Researcher: The target is a bacterial DUF2000 domain-containing protein: MKIVMLVNKKLPVGLATNTAAVLGISLGKAKKEIIGADLKDGSDIVHKGITSESIPILGADSQTLKQIYDKAIANNQVEVIDFSQLAQRCRDYKDYSQRLSQTRNQDLELSGLCLCGPKKDIQKLTGSLGLYH

The starting design is an 81-residue minibinder: QDAADELYERYVFEEDEYSPPFVRAMRQLFRDPAFRRFLNEGGQEGRQEYVDFMVDYQDEEDEAVIEAALAEFLERVRAAQ

Folding the sequences together gives this model.
Amino acid sequence: MKIVMLVNKKLPVGLATNTAAVLGISLGKAKKEIIGADLKDGSDIVHKGITSESIPILGADSQTLKQIYDKAIANNQVEVIDFSQLAQRCRDYKDYSQRLSQTRNQDLELSGLCLCGPKKDIQKLTGSLGLYH
Amino acid sequence: QDAADELYERYVFEEDEYSPPFVRAMRQLFRDPAFRRFLNEGGQEGRQEYVDFMVDYQDEEDEAVIEAALAEFLERVRAAQ
Repeated sequence: MKIVMLVNKKLPVGLATNTAAVLGISLGKAKKEIIGADLKDGSDIVHKGITSESIPILGADSQTLKQIYDKAIANNQVEVIDFSQLAQRCRDYKDYSQRLSQTRNQDLELSGLCLCGPKKDIQKLTGSLGLYH
Repeated sequence: QDAADELYERYVFEEDEYSPPFVRAMRQLFRDPAFRRFLNEGGQEGRQEYVDFMVDYQDEEDEAVIEAALAEFLERVRAAQ
């Protein structure tokens, strides 16, 4: 199993980092088993559990994100979490629900993706991309 | 920053996911000036050839198999020059 995040290279850094954070929350809900135990440091202070999985964050433009999204949703071995610019701009979840239902999938512009699946499938989809800068 | 540098940074980040013989091959490969030029100038086709090599060999444990595959890949890389 391999997990990657893709973030739109055109976003300002504040929105790019927000995108990764939102995807991380959705990932944690979808795959609670990746969250490690709470741990104590050398002073016996507790640190809350974090991901146990490596998650590279890759950069891609809007066209590349959509192409990868389309291929990924067609592969039933790959789990896909998307975060659109529509979602990022919505006032609250009710607004998001209404606007999303009125928008064709082909008209969504993506802020980011999180992909989880077999290592080779993920590499076939994303292997030409480098780390986000 | 050029394509070879971007892909090298990702490779380093993901290094622990690969077999030890593959890691050694990739370190050799990213030091090769012909390969770096191939990635920087080869466009999507060059990057796809790299992806195909990664997918096929990243879990290979037999060093001789990887050495043969690397030699064949480098031959194609140099022929594209």

What does the site look like?

Modeller: Target Lys2, Val4 and Leu58 lie on strands, with Ser54, Ile55 and Pro56 in a loop. A helical stretch carries Lys119, Lys120, Gln123, Lys124 and Thr126, followed by loop residues Gly127 to Leu131 and His133. The binder meets this surface mainly through helices 1 and 4. Every structure and effect on binding here is a model's prediction, untested by any assay.

Researcher: What do E6H and R47N do in the first candidate?

Modeller: Binder Glu6, in helix 1, only grazes target Gly130, Leu131 and His133. Binder Arg47, in helix 4, rests on target Ser128 and hydrogen-bonds to its backbone. The pair is predicted to be deleterious. His6 gains a backbone hydrogen bond with target Leu131, but Asn47 lacks the bond to Ser128, perhaps because it is too short.

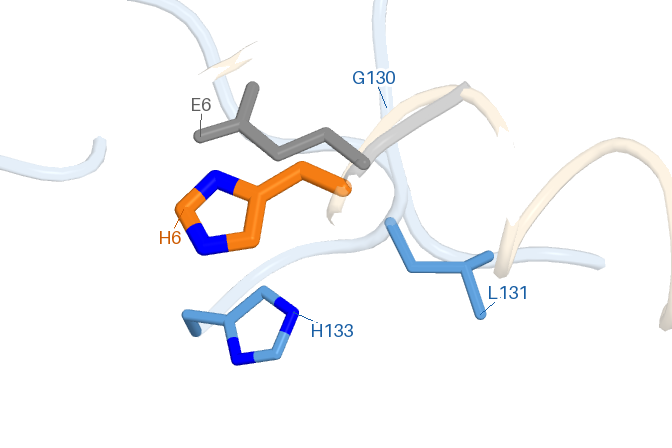
E6H beside target Gly130, Leu131 and His133, with the old side chain gray, the new one orange and target residues blue. Dashes in these pictures mark polar contacts in a single prediction; the text follows the consensus of the predictions, so the two can differ.

Researcher: What about Q1Y with V51H?

Modeller: Binder Gln1, at the chain's start, hydrogen-bonds to target His133, while Val51 in helix 4 lies against target Gly127 and Ser128. This candidate ranks far worse than the start. It has no reliable predicted placement, so crowding by the larger His51 is only a guess.

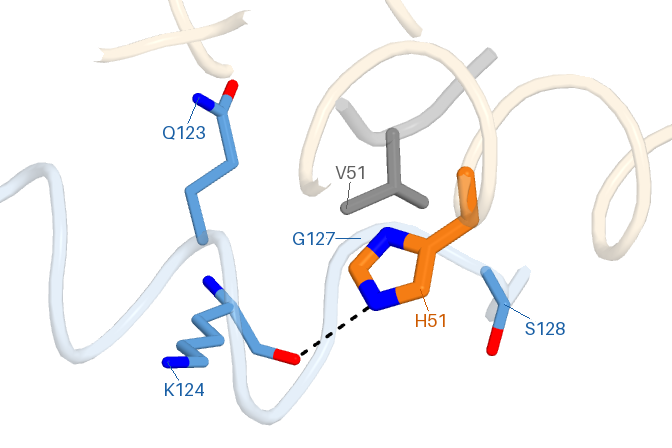
V51H with target Gln123, Lys124, Gly127 and Ser128.

Researcher: And E17Q with V55E?

Modeller: Binder Glu17, in helix 1, forms a salt bridge with target Lys2 and a backbone hydrogen bond to Lys119. Binder Val55, in helix 4, sits against target Lys120 and Lys124. The result is computed to be strongly unfavorable. Both new residues barely reach those partners. Gln17 lacks the charge for a salt bridge, and Glu55 forms none despite the nearby lysines, which may explain the drop.

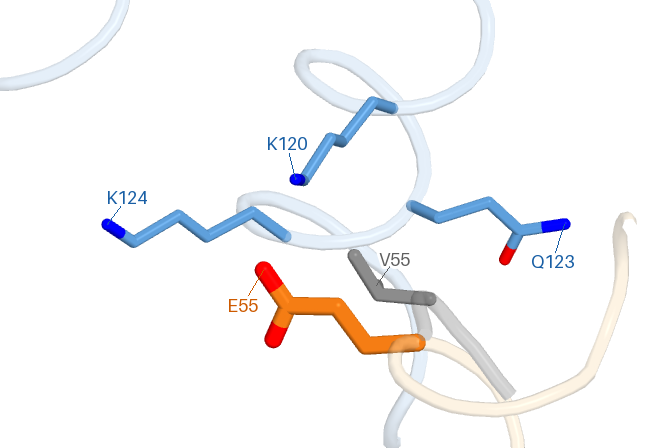
V55E with target Lys120, Gln123 and Lys124.

Researcher: How do F13K and E14D fare?

Modeller: In helix 1, Phe13 covers target Ile55 and Pro56, and binder Glu14 pairs with target Lys2. The candidate ranks worse. Neither replacement keeps a steady contact. Lysine probably suits the nonpolar patch poorly, and aspartate, though still negative, may fall short of Lys2.

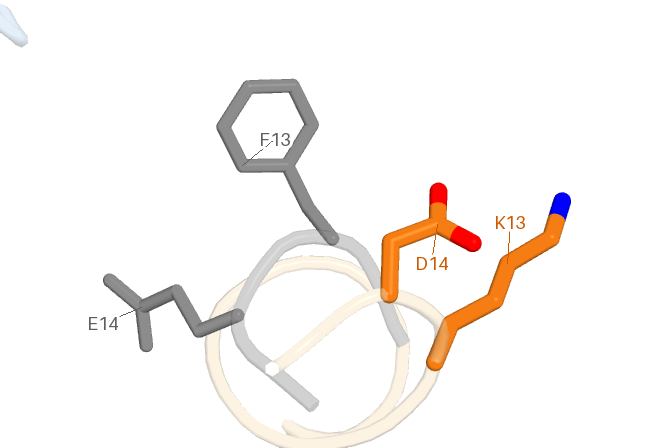
F13K and E14D, with the old binder laid onto the new pose and no target residue close enough to draw.

Researcher: What happens with E14A and V55M?

Modeller: These replace the same partner of target Lys2 and the valine against target Lys120 and Lys124. Together they are predicted to be deleterious. Met55 touches Lys120, Gln123 and Lys124 but loses valine's backbone hydrogen bond to Lys120, and Ala14 has no lasting contact. The missing salt bridge is a plausible cost.

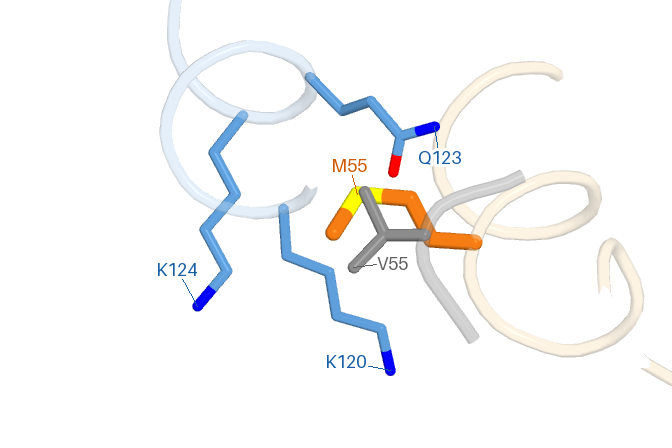
V55M beside target Lys120, Gln123 and Lys124.

Researcher: And L7F with E14K?

Modeller: Binder Leu7, in helix 1, leans on target Ser128, and Glu14 again starts paired with target Lys2. This ranks far worse. Phe7 keeps the Ser128 contact, while Lys14 merely brushes target Ser54. Putting a positive charge where an acid met Lys2 likely hurts, though the phenylalanine may contribute.

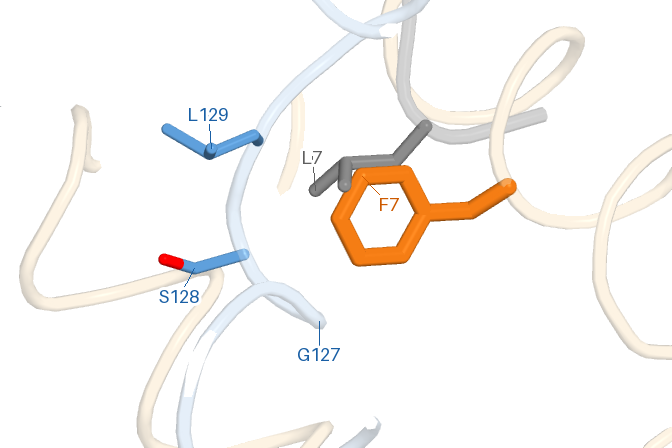
L7F with target Gly127, Ser128 and Leu129.

Researcher: What do R10L and M54H change?

Modeller: Binder Arg10, in helix 1, lies against target Leu58 and Leu131 and hydrogen-bonds to the Thr126 side chain and the backbones of Thr126 and Leu129. Binder Met54, in helix 4, touches target Gln123. The pair is computed to be strongly unfavorable. Leu10 contacts target Leu58 and Gly127 without those hydrogen bonds, and His54 hardly meets Gln123. Nonpolar contact alone seems a poor replacement for arginine's polar network.

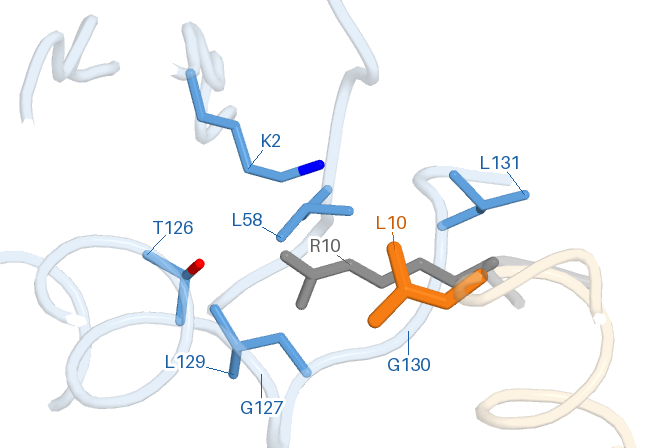
R10L among target Lys2, Leu58, Thr126, Leu129 and Leu131.

Researcher: How about E9I with E14Y?

Modeller: Binder Glu9, in helix 1, hydrogen-bonds to target His133, and Glu14 has its bridge to target Lys2. The candidate ranks worse. Ile9 only skims target Leu131. Tyr14 settles on target Pro56 and Leu131, while binder Phe13 loses target Ile55 and Pro56. The new ring apparently does not repay the lost contacts.

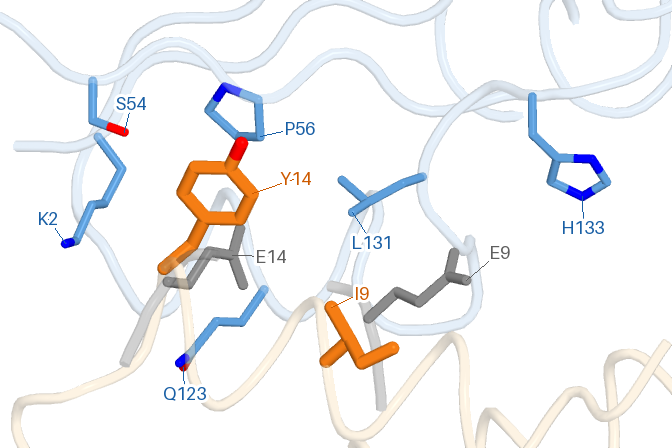
E14Y and E9I with target Lys2, Pro56, Leu131 and His133.

Researcher: And Q1T with V55Y?

Modeller: Binder Gln1 bonds to target His133, and binder Val55 contacts target Lys120 and Lys124. These substitutions are predicted to be strongly deleterious. The complex is too uncertain for contacts to explain why.

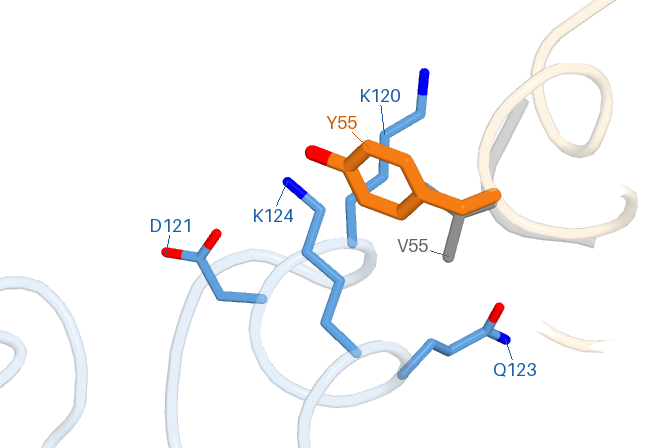
V55Y laid onto the earlier design's pose, with target Lys120, Asp121, Gln123 and Lys124.

Researcher: What comes of R10N and E17K?

Modeller: Binder Arg10 bonds to target Thr126 and Leu129, and binder Glu17 pairs with target Lys2. The combination is computed to be unfavorable. Asn10 retains only the bond to the Leu129 backbone, and Lys17 just grazes target Ser54 and Lys119. Shorter reach and reversed charge could both matter.

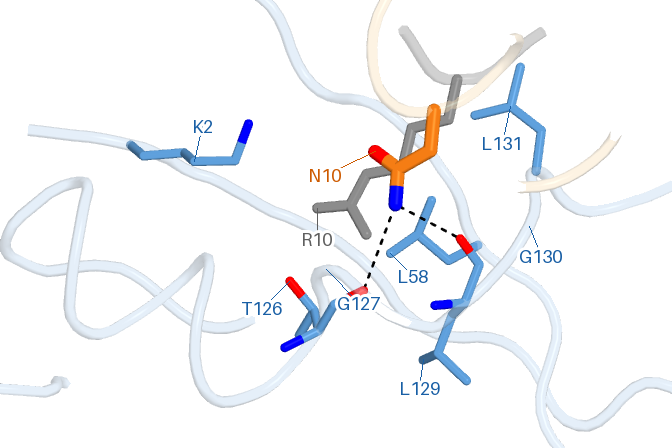
R10N among target Lys2, Leu58, Thr126, Leu129 and Leu131.

Researcher: What about F13Y with I66V?

Modeller: Binder Phe13 rests on target Ile55 and Pro56, while Ile66, in binder helix 5, has no steady target contact. The pair is predicted to be beneficial, and both substitutions carry forward in the best design so far. Tyr13 lies against target Pro56 and Leu131, and Val66 stays off the interface. The ring may fit better there, but its effect cannot be separated from that of I66V.

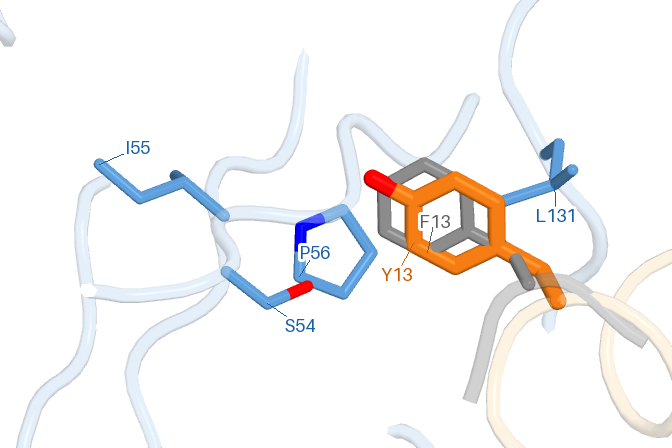
F13Y with target Ser54, Ile55, Pro56 and Leu131.

Researcher: On that background, what do Q1Y and R47N do?

Modeller: Binder Gln1 and Arg47 hydrogen-bond to target His133 and the Ser128 backbone, respectively. The candidate ranks far worse than the best design so far. Tyr1 touches His133 without the bond, and Asn47 scarcely reaches Ser128. Both candidates containing R47N lose these same hydrogen bonds, suggesting that at least one matters.

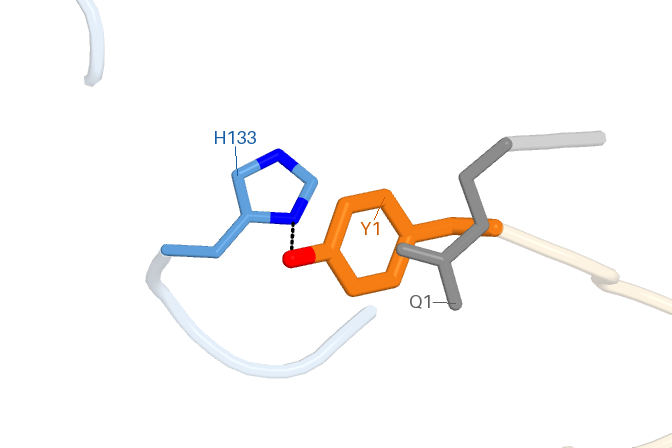
Q1Y beside target His133.

Researcher: And Y13I with M54H?

Modeller: Binder Tyr13 covers target Pro56 and Leu131, while binder Met54 now only brushes target Gln123 and Gly127. This is computed to be strongly unfavorable. No dependable pose emerges, so the cause could be the lost ring, the histidine or both.

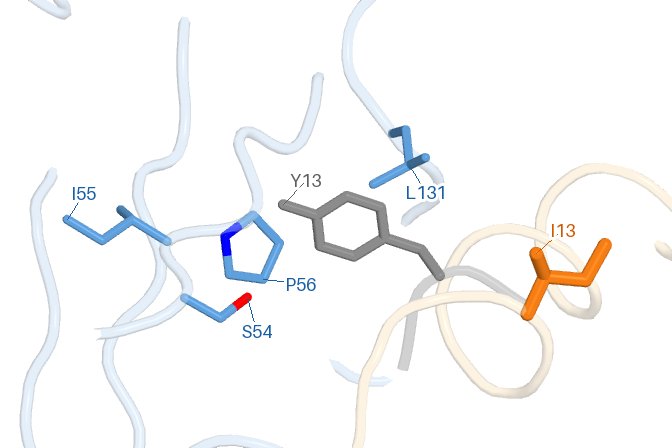
Y13I laid onto the earlier design's pose, with target Ser54, Ile55, Pro56 and Leu131.

Researcher: How do V55Y and Q58S fare?

Modeller: Binder Val55 contacts target Lys120, Gln123 and Lys124. Binder Gln58, in the following loop, touches target Lys119 and hydrogen-bonds to Gln123. The candidate ranks far worse. Tyr55 and Ser58 both bond to target Lys120, but neither keeps Gln123, and binder Arg47 loses its bond to Ser128. The bulky ring may shift helix 4.

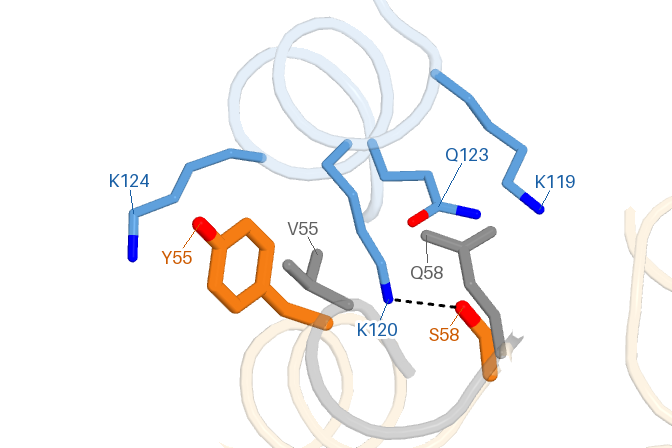
V55Y and Q58S with target Lys119, Lys120, Gln123 and Lys124.

Researcher: What happens with E45A and Q48M?

Modeller: Glu45 and Gln48 sit in binder helix 4, neither in steady contact with the target. The result is computed to be favorable, so both substitutions join the best design so far. Ala45 still has no steady contact, and Met48 lightly touches target Lys124 and Ser128. Binder Met54 settles against target Gln123, while binder Gln58 loses its bond there. These small shifts do not clearly explain the gain.

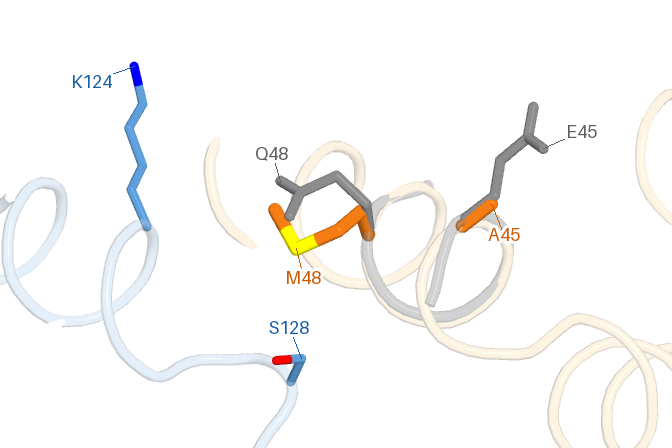
Q48M and E45A with target Lys124 and Ser128.

Researcher: And Y8Q with E49S?

Modeller: Binder Tyr8, in helix 1, and Glu49, in helix 4, also lack steady target contacts. The pair is predicted to be neutral and is not kept. Neither new residue engages the target, which fits the outcome, although binder Gln58 regains its bond to target Gln123.

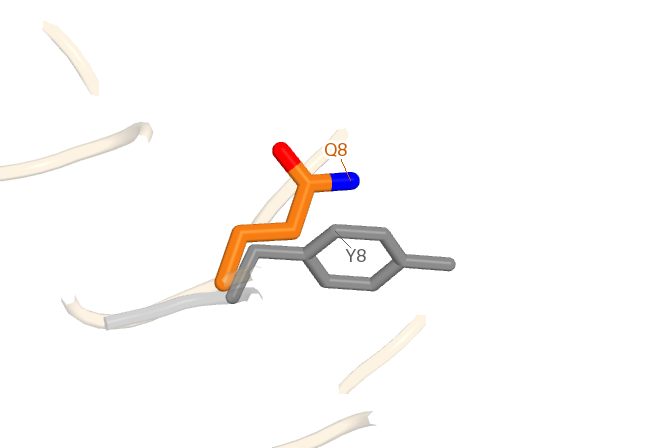
Y8Q, with no target residue close enough to draw.

Researcher: What about E17D with M54R?

Modeller: Binder Glu17 engages target Lys2 and Lys119, and binder Met54 rests on target Gln123. This ranks far worse than the best design so far. Its placement is uncertain, leaving only chemical guesses: aspartate may be too short, and arginine brings positive charge toward a lysine-rich helix.

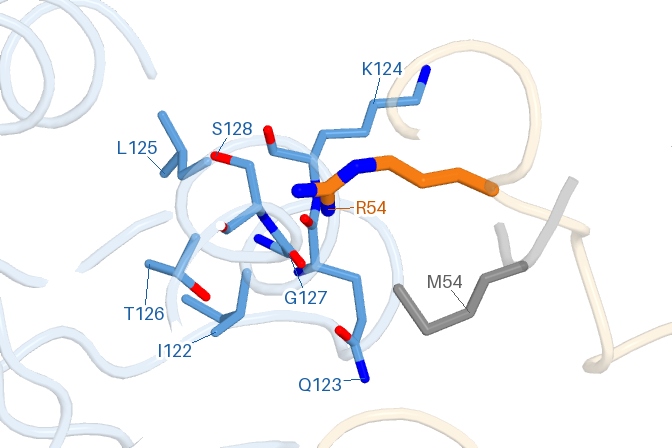
M54R laid onto the earlier design's pose, with target Ile122 through Ser128.

Researcher: And E6L with V55W?

Modeller: Binder Glu6 now touches target Gly130 and bonds to its backbone, while binder Val55 lies against target Lys120, Gln123 and Lys124. The pair is predicted to be strongly deleterious. Leu6 contacts target Gly130 and His133 and makes a backbone bond with Leu131. Trp55 keeps the lysines but loses Gln123. Binder Tyr13 leaves target Leu131, and Arg47 again loses its Ser128 bond. As with tyrosine, bulk at binder position 55 may unsettle contacts elsewhere.

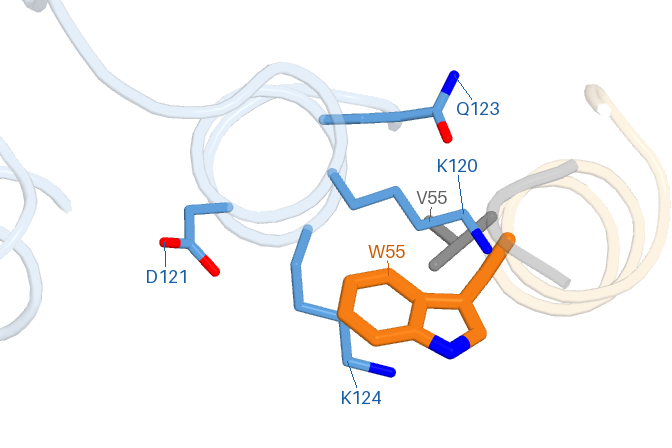
V55W with target Lys120, Asp121, Gln123 and Lys124.

Researcher: Which design is best overall?

Modeller: The one carrying F13Y, E45A, Q48M and I66V, which ranks far better than the start and has a confidently predicted interface: QDAADELYERYVYEEDEYSPPFVRAMRQLFRDPAFRRFLNEGGQAGRMEYVDFMVDYQDEEDEAVVEAALAEFLERVRAAQ

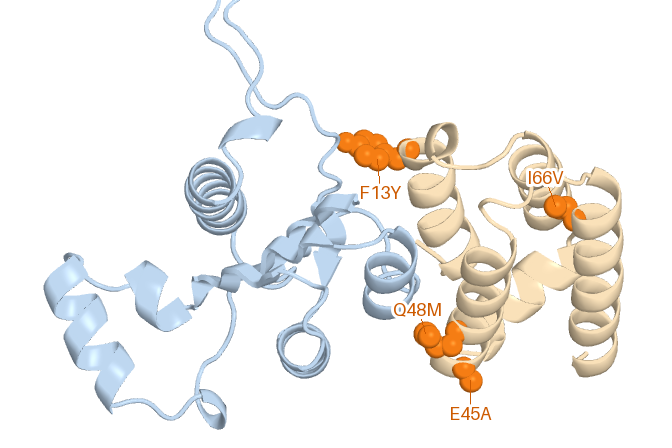
The whole final complex, with the target pale blue, the binder pale orange and side chains that differ from the start as orange spheres.

Researcher: What does this target want from a binder?

Modeller: On binder helix 1, the predictions favor arginine at position 10 to hydrogen-bond with target Thr126 and Leu129, an aromatic ring at 13 against target Pro56 and Leu131, and glutamates at 14 and 17 with the charge and reach to meet target Lys2. Binder Gln1 and Glu9 supply polar partners for target His133.

On helix 4, they favor Arg47 reaching the target's Ser128 backbone, Met54 against target Gln123, and compact valines at 51 and 55. In the next binder loop, Gln58 and Asp59 meet target Lys119. Ala45 with Met48 is favored, as is Tyr13 with Val66.

The predictions argue against shortening the arginines, removing the ring at binder position 13, or shortening, neutralizing or reversing the acids facing target Lys2. They also disfavor larger residues at binder positions 51 and 55, and histidine or arginine at 54. Because the substitutions come in pairs, each single-position preference is an inference. Several candidates add contacts and still rank worse, so the predictions favor keeping this network intact while making changes around it.